Redesigning a minibinder against V-type ATP synthase subunit F

The target, bacterial V-type ATP synthase subunit F: MATTYRIAAVGDWESVMGFRAIGLDTYPVASVEEAKDKIRELAKTDCAVIYLTETLAKDMEELLDRYKDELRPAIILIPGREGSLGIGKENLQRAIERAVGADIL

The starting binder, 76 residues long: NNEEEKIEKAIEKLRIIMEAKKQLQERIDKLEEYFKKLEEEEGEDVEEYLAFLQYLRLVIIPPFDVEVIREILNSQ

Modelled complex:
């Protein structure tokens, strides 16, 4: 019984776009209001887990409290400042393209 | 009554998180093998890609949701 869960990432572009390489539905957002809208939208789907950057999360605590007691989505916070891993945007884009082209996911 | 239901729901939510984490770890493992093979067969420099995968292992796939565990422990 292999259930594939839908897993999303919401945050600034640099913090989340690399997650596409491992099969997350990635949603770069430019504002807290955009992030809130995306989370509400995902909560109406079968999305099981949302990885959310801490920077955005601190400005939406009331919304996150609504989902705390829900079975899904599970909202898990990630650091939003690790876009400076030494991986340039070009190298990251190539890694994503190779993973997609290899059909590894 | 409600305490047992809260514990049961928290355990179910933890199970879902652990299953999602397992799926992500398997995908990271597959990508790691792909990049190592690419380096061996084509001589491509993959060190930055492997470092990115290690970052993902350490940051986005936590072992457990601390708040869920705290709720289970506090119910004892």

The binder's first helix ran from the target's 67–74 stretch past Y5 and I7 to the helix bearing R98. Its second helix lay against target G18, F19, I22 and Y51. All structures and effects described here were computed, not measured. Each trial altered the best design so far, called the parent.

Trial 1 made the replacement K13W. Binder K13, in the first helix, hydrogen-bonded to the backbone of target Y67, K68 and E70 and rested on L71 and A74. Compared with the parent, K13W produced much looser predicted binding. The variant could not be placed reliably on the target. Lysine's flexible chain ends in an amine suited to backbone carbonyls, an arrangement tryptophan probably could not reproduce.

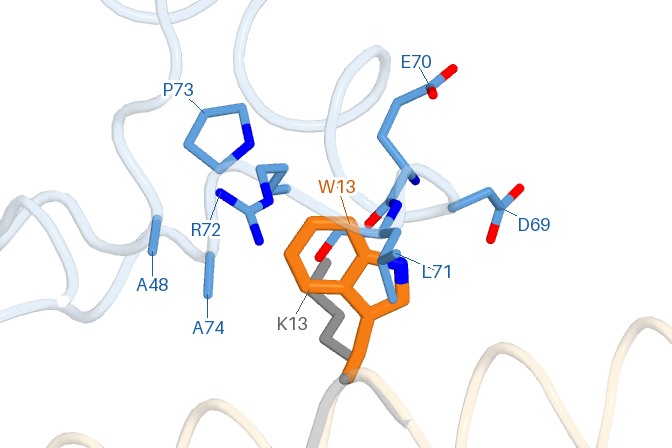
K13W laid onto the parent's pose near target D69–A74, with the old side chain gray, the new one orange and target residues blue. Dashes in these pictures mark polar contacts in a single prediction; only those that persist from model to model count as bonds in the text.

Trial 2 tried I61L in the second helix, where the isoleucine had no lasting target contact. Basically, I61L pushed predicted binding sharply upward, and the variant became the parent. The leucine made no lasting contact either, and a few contacts elsewhere disappeared, so the interface did not explain the gain. Leucine suits helices better than isoleucine and may have steadied the binder.

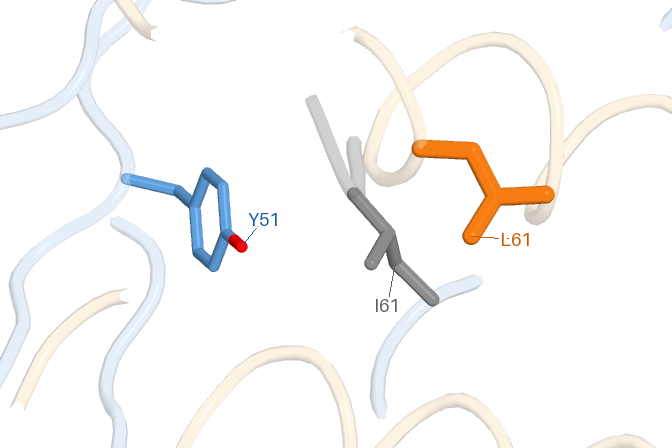
I61L near target Y51.

Trial 3 combined A10H+Y55W+L56Q. Binder A10 lay off the interface. In the second helix, Y55 touched target L85 and hydrogen-bonded to the E82 backbone, while L56 lay on target F19 and I22. The sequence containing these replacements was predicted to bind more tightly, and all were carried forward. H10 stayed uninvolved, W55 spread over target F19, R81 and L85, and Q56 kept leucine's contacts while hydrogen-bonding to the target G18 backbone. Binder V66 also settled on target E54, I78 and P79. A broader ring and an added polar bond may both have helped, but neither was tested alone.

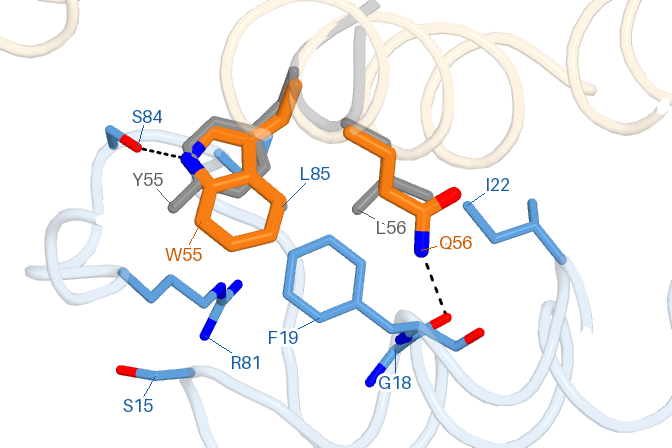
Y55W and L56Q among target G18, F19, I22, R81 and L85.

Trial 4 made P63A, at a loop proline with no persistent target contact. Of the two, the parent was by far the better predicted binder. The alanine only grazed target I76, L77 and I78, while binder E19 lost its hydrogen bond to target Y5 and binder L24 left target I7. Proline's rigidity may have kept the helices in position.

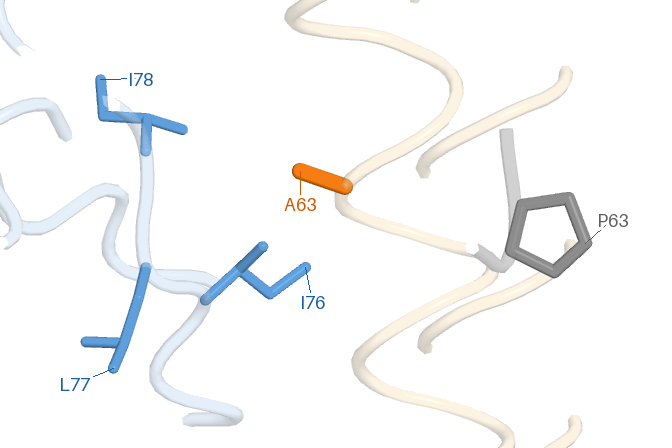
P63A near target I76, L77 and I78, with the parent laid onto the new pose.

Trial 5 combined Q23F+R27M+Q56L. Binder Q23 lay on target T4 and Y5, and R27 on target L105. Q23, R27 and Q56 hydrogen-bonded to the target backbone at Y5, G23 and G18, respectively. With these replacements, predicted binding appeared greatly diminished. F23 merely brushed the target, M27 touched target I22 and L105, and L56 stayed on target F19 and I22. None of these side chains can donate a hydrogen bond, which may have been costly in combination.

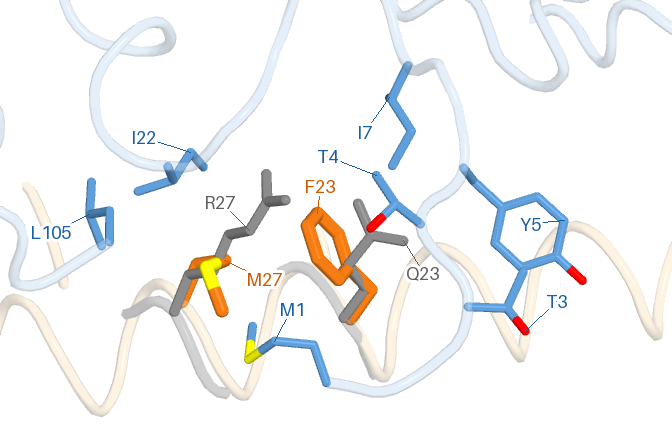
R27M and Q23F near target T4, Y5, I7, I22 and L105.

Trial 6 made Q76N at the binder's last residue, which had no regular target contact. Q76N produced predicted binding about equivalent to the parent's and was not kept. The shorter amide likewise stayed clear of the target.

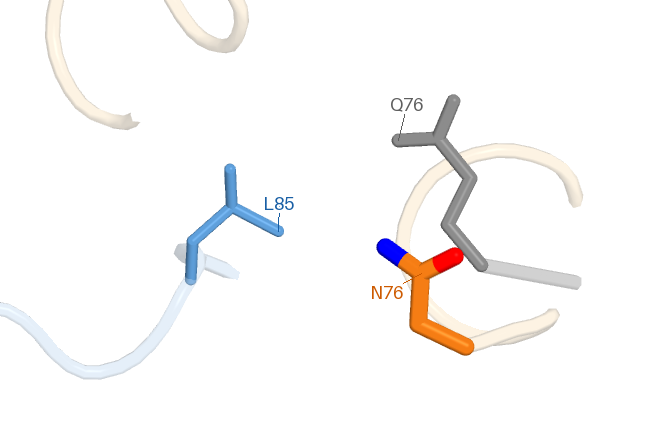
Q76N near target L85.

Trial 7 combined Y34L+E44A+V66L. Binder Y34, in the first helix, touched target A102 and I104, and loop residue E44 formed a salt bridge with target R98. V66, in the third helix, sat against target E54 and L77–P79. Together the replacements pushed predicted binding downward. L34 and A44 hardly reached the target, and L66 held no stable contact. Losing the charge pair or valine's compact fit could each have contributed.

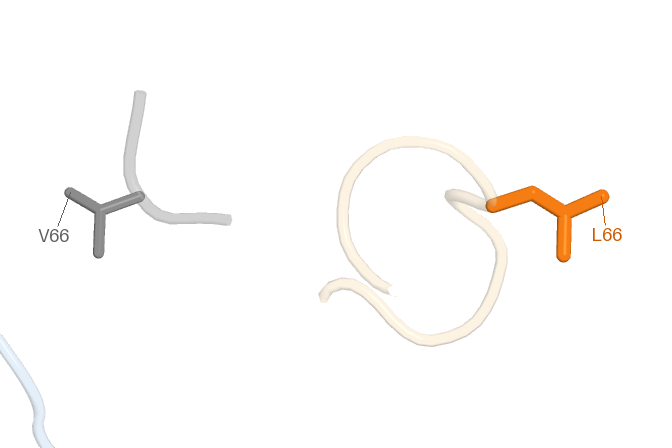
V66L, with the parent laid onto the new pose.

Trial 8 combined L24S+R27K+L31F along the first helix. Binder L24 nestled against the target's I7, L24 and Y51, R27 bonded to the target G23 backbone, and L31 touched target A21 and A99. This sequence was predicted to bind far more loosely. No dependable pose emerged. Serine may have left a hydrophobic patch uncovered, or phenylalanine may have crowded the alanines.

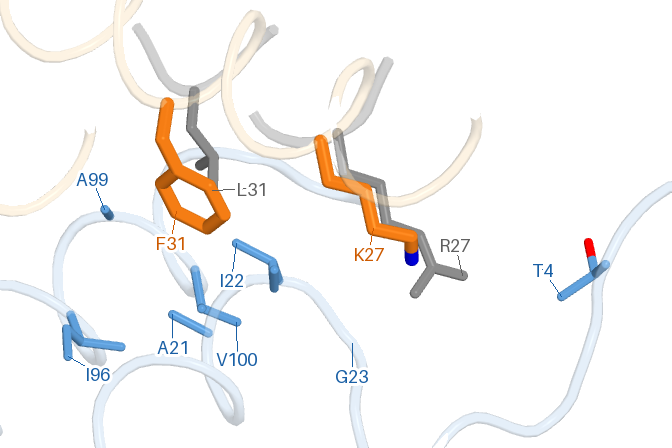
L31F and R27K near target A21, I22, G23 and A99.

Trial 9 combined Q23D+R27S+I69W. Binder Q23 and R27 bonded to the target backbone at Y5 and G23, and I69, in the third helix, rested on target P79. Between parent and variant, the prediction strongly favored the parent. The variant's placement was uncertain, so any explanation was tentative: aspartate and serine may have been too short, or tryptophan too bulky.

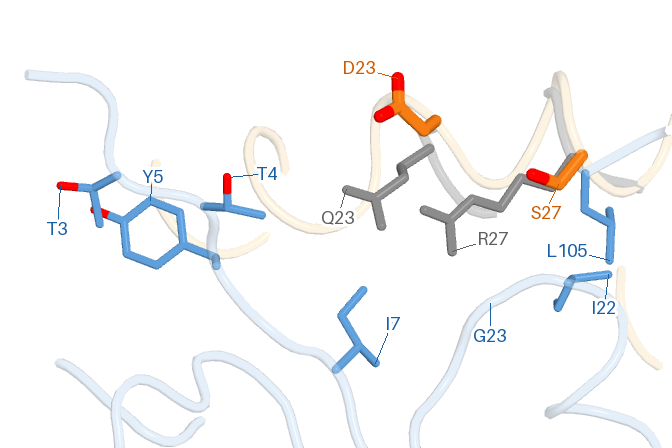
R27S and Q23D near target T4, Y5, G23 and L105.

Trial 10 combined K21E+L24Q+I60L. Binder K21 skimmed target Y51 and I76, and L24 filled the patch around target I7 and Y51. I60, in the second helix, touched target F19 and Y51, its backbone hydrogen-bonding to the latter. In their presence, modelled binding appeared much weaker. E21 had no steady contact, Q24 lost target Y51, and L60 kept its packing without the hydrogen bond. As in trial 8, a polar residue at binder position 24 was a plausible but unisolated cause.

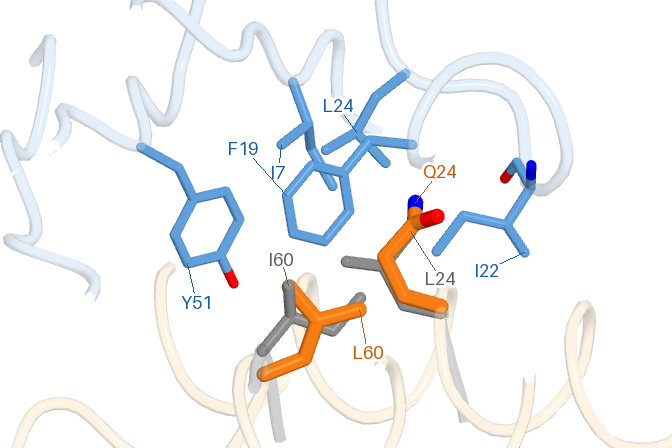
L24Q and I60L against target I7, F19, L24 and Y51.

Trial 11 combined K21R+F52Y+L53R. Binder K21 and L53 lay at the fringe, by target Y51 and I22 respectively, while F52, in the second helix, pressed on target G18, I87 and L92. Relative to the parent, these produced far looser predicted binding. Y52 gained a hydrogen bond to the target G18 backbone, but both arginines stayed marginal and binder E19 lost its bond to target Y5. A new hydrogen bond was no guarantee, perhaps because burying polar groups carries a cost.

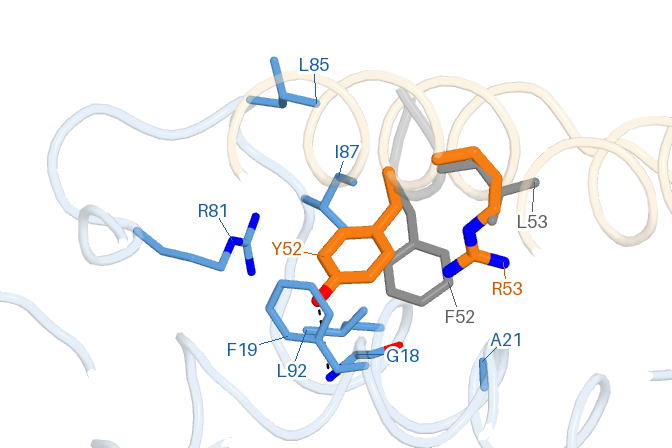
F52Y and L53R near target G18, A21, R81, I87 and L92.

Trial 12 made K13F, at the lysine bonded to the backbone of target Y67, K68 and E70. It pushed predicted binding steeply downward. As with tryptophan, no trustworthy pose was found, suggesting that an aromatic ring could not substitute for the slender, charged side chain.

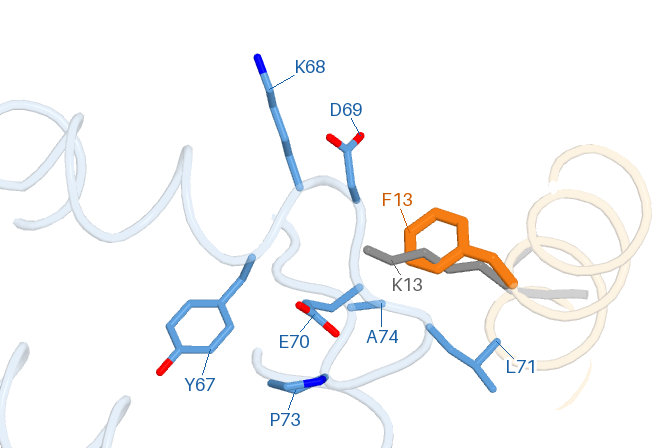
K13F beside target Y67–L71 and A74.

Trial 13 made K9M, one helical turn earlier, where binder K9 bonded to the target D69 backbone and lay along E70 and L71. The sequence containing K9M was predicted to bind with essentially unchanged tightness, and the parent stayed. Methionine lay against the same target residues, and binder H10 picked up a hydrogen bond to D69. This lysine's charge therefore seemed dispensable.

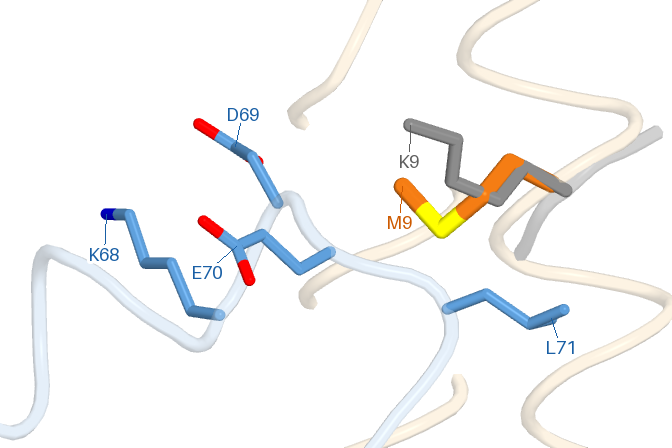
K9M beside target K68–L71.

Trial 14 combined K9M+Q23E+Y49E. Binder K9 and Q23 bonded to the target backbone at D69 and Y5, and Y49, in the second helix, touched target A95. Of the two designs, the parent was the better predicted binder. M9 packed as in trial 13, E49 formed a salt bridge with target R94, and E23 scarcely touched target T3–Y5. Since K9M alone was neutral, one or both glutamates were probably responsible.

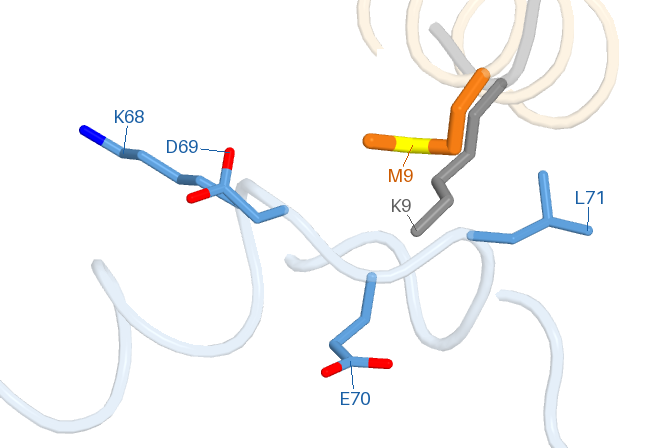
K9M near target D69, E70 and L71.

Trial 15 combined L31W+V59A+I60E. Binder L31 touched target A21 and A99, V59 touched target I78 and P79, and I60 touched target F19 and Y51. With this set, predicted binding appeared severely diminished. The complex could not be modelled with confidence. Crowding at 31, lost packing at 59 and a charge facing aromatic rings at 60 were all possible reasons.

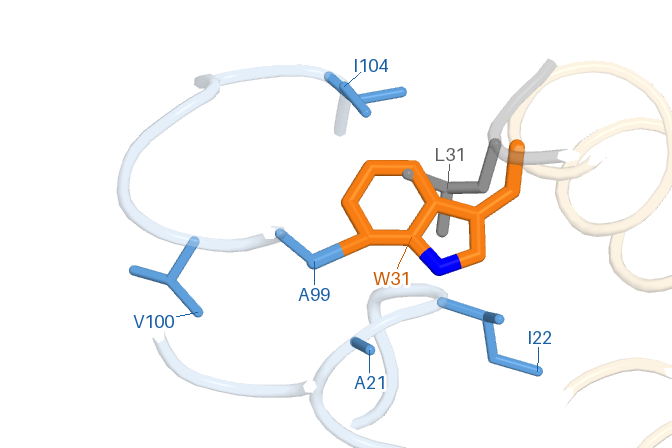
L31W near target A21, I22, A99 and I104.

Trial 16 combined I17T+Q23M+Q56H. Binder I17 touched target A74, while Q23 and Q56 bonded to the target backbone at Y5 and G18. Against the parent, the set produced much looser predicted binding. The new residues kept the old packing, but those hydrogen bonds vanished, and binder L31, Y34 and L38 lost contacts with target A99, A102 and R98, respectively. No single replacement could be blamed.

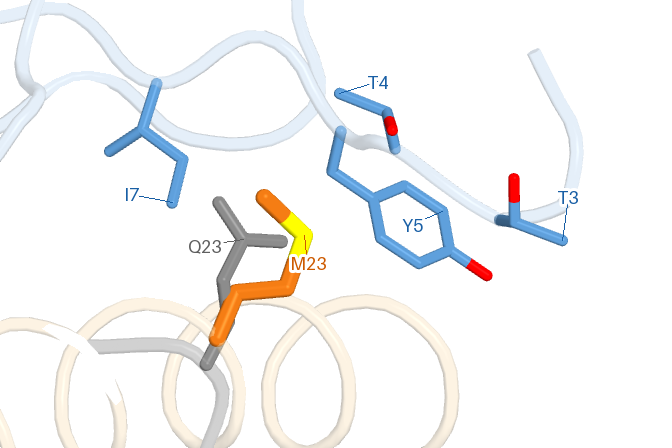
Q23M beside target T3, T4, Y5 and I7.

Trial 17 made Y34M, at the tyrosine resting on target A102 and I104. Basically, Y34M left predicted binding where it was, and it was not adopted. Methionine touched target R98 and A102, suggesting that a long nonpolar chain could stand in for the ring.

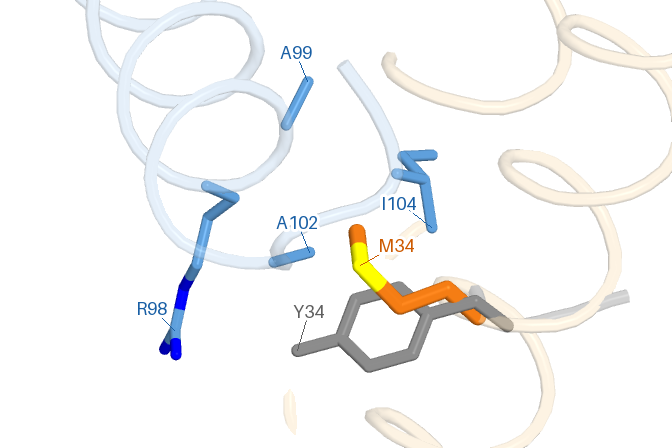
Y34M near target R98, A102 and I104.

Trial 18 combined I11L+Q23M+P62S. Binder I11, in the first helix, and loop residue P62 had no sustained target contact, while Q23 lay on target T4 and Y5, bonding to the Y5 backbone. This sequence was predicted to bind more tightly and became the parent. L11 and S62 stayed off the interface. M23 gave up the hydrogen bond but reached target I7, and binder Y34 gained target R98. The added nonpolar packing may have helped, although Q23M had also been in the unsuccessful trial 16, so its own effect remained unresolved.

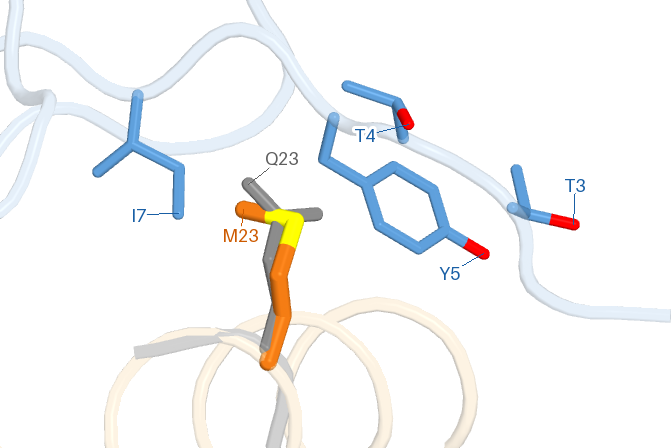
Q23M near target T4, Y5 and I7.

That variant was the best overall, with a confidently modelled interface and far better predicted binding than the start. It carried A10H+I11L+Q23M+Y55W+L56Q+I61L+P62S.

Its sequence was: NNEEEKIEKHLEKLRIIMEAKKMLQERIDKLEEYFKKLEEEEGEDVEEYLAFLQWQRLVILSPFDVEVIREILNSQ

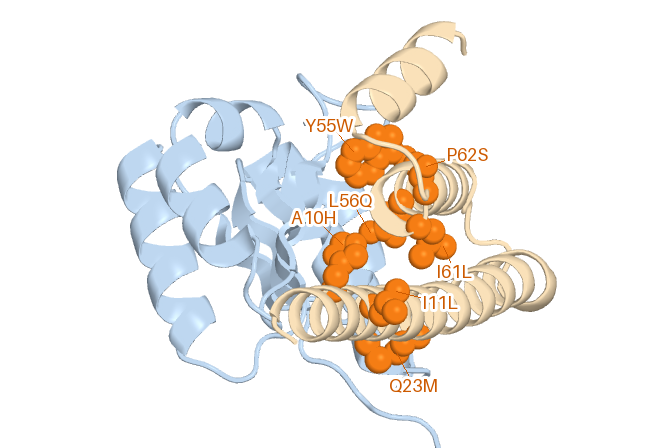
The final complex, with the target pale blue, the binder pale orange and side chains that differ from the start as orange spheres.

Against this target, the predictions favored lysine at binder position 13, facing the target's Y67–E70 backbone. Away from the main contacts, they favored leucine at 61 and proline at 63. Binder positions 9 and 34 tolerated methionine.

The remaining preferences rested on combined replacements and were less certain. They pointed to moderate-sized nonpolar side chains at binder 24, 31, 59, 60 and 66, covering target I7, A21, F19, Y51 and P79, with phenylalanine at 52, tryptophan at 55 and methionine or glutamine at 23. The favored polar partners were binder R27 and Q56 for the target backbone, and binder E44 for target R98. The predictions argued against aromatic rings at binder 13 and, more tentatively, against acids at 23, polar residues at 24 or 60, and extra bulk at 31.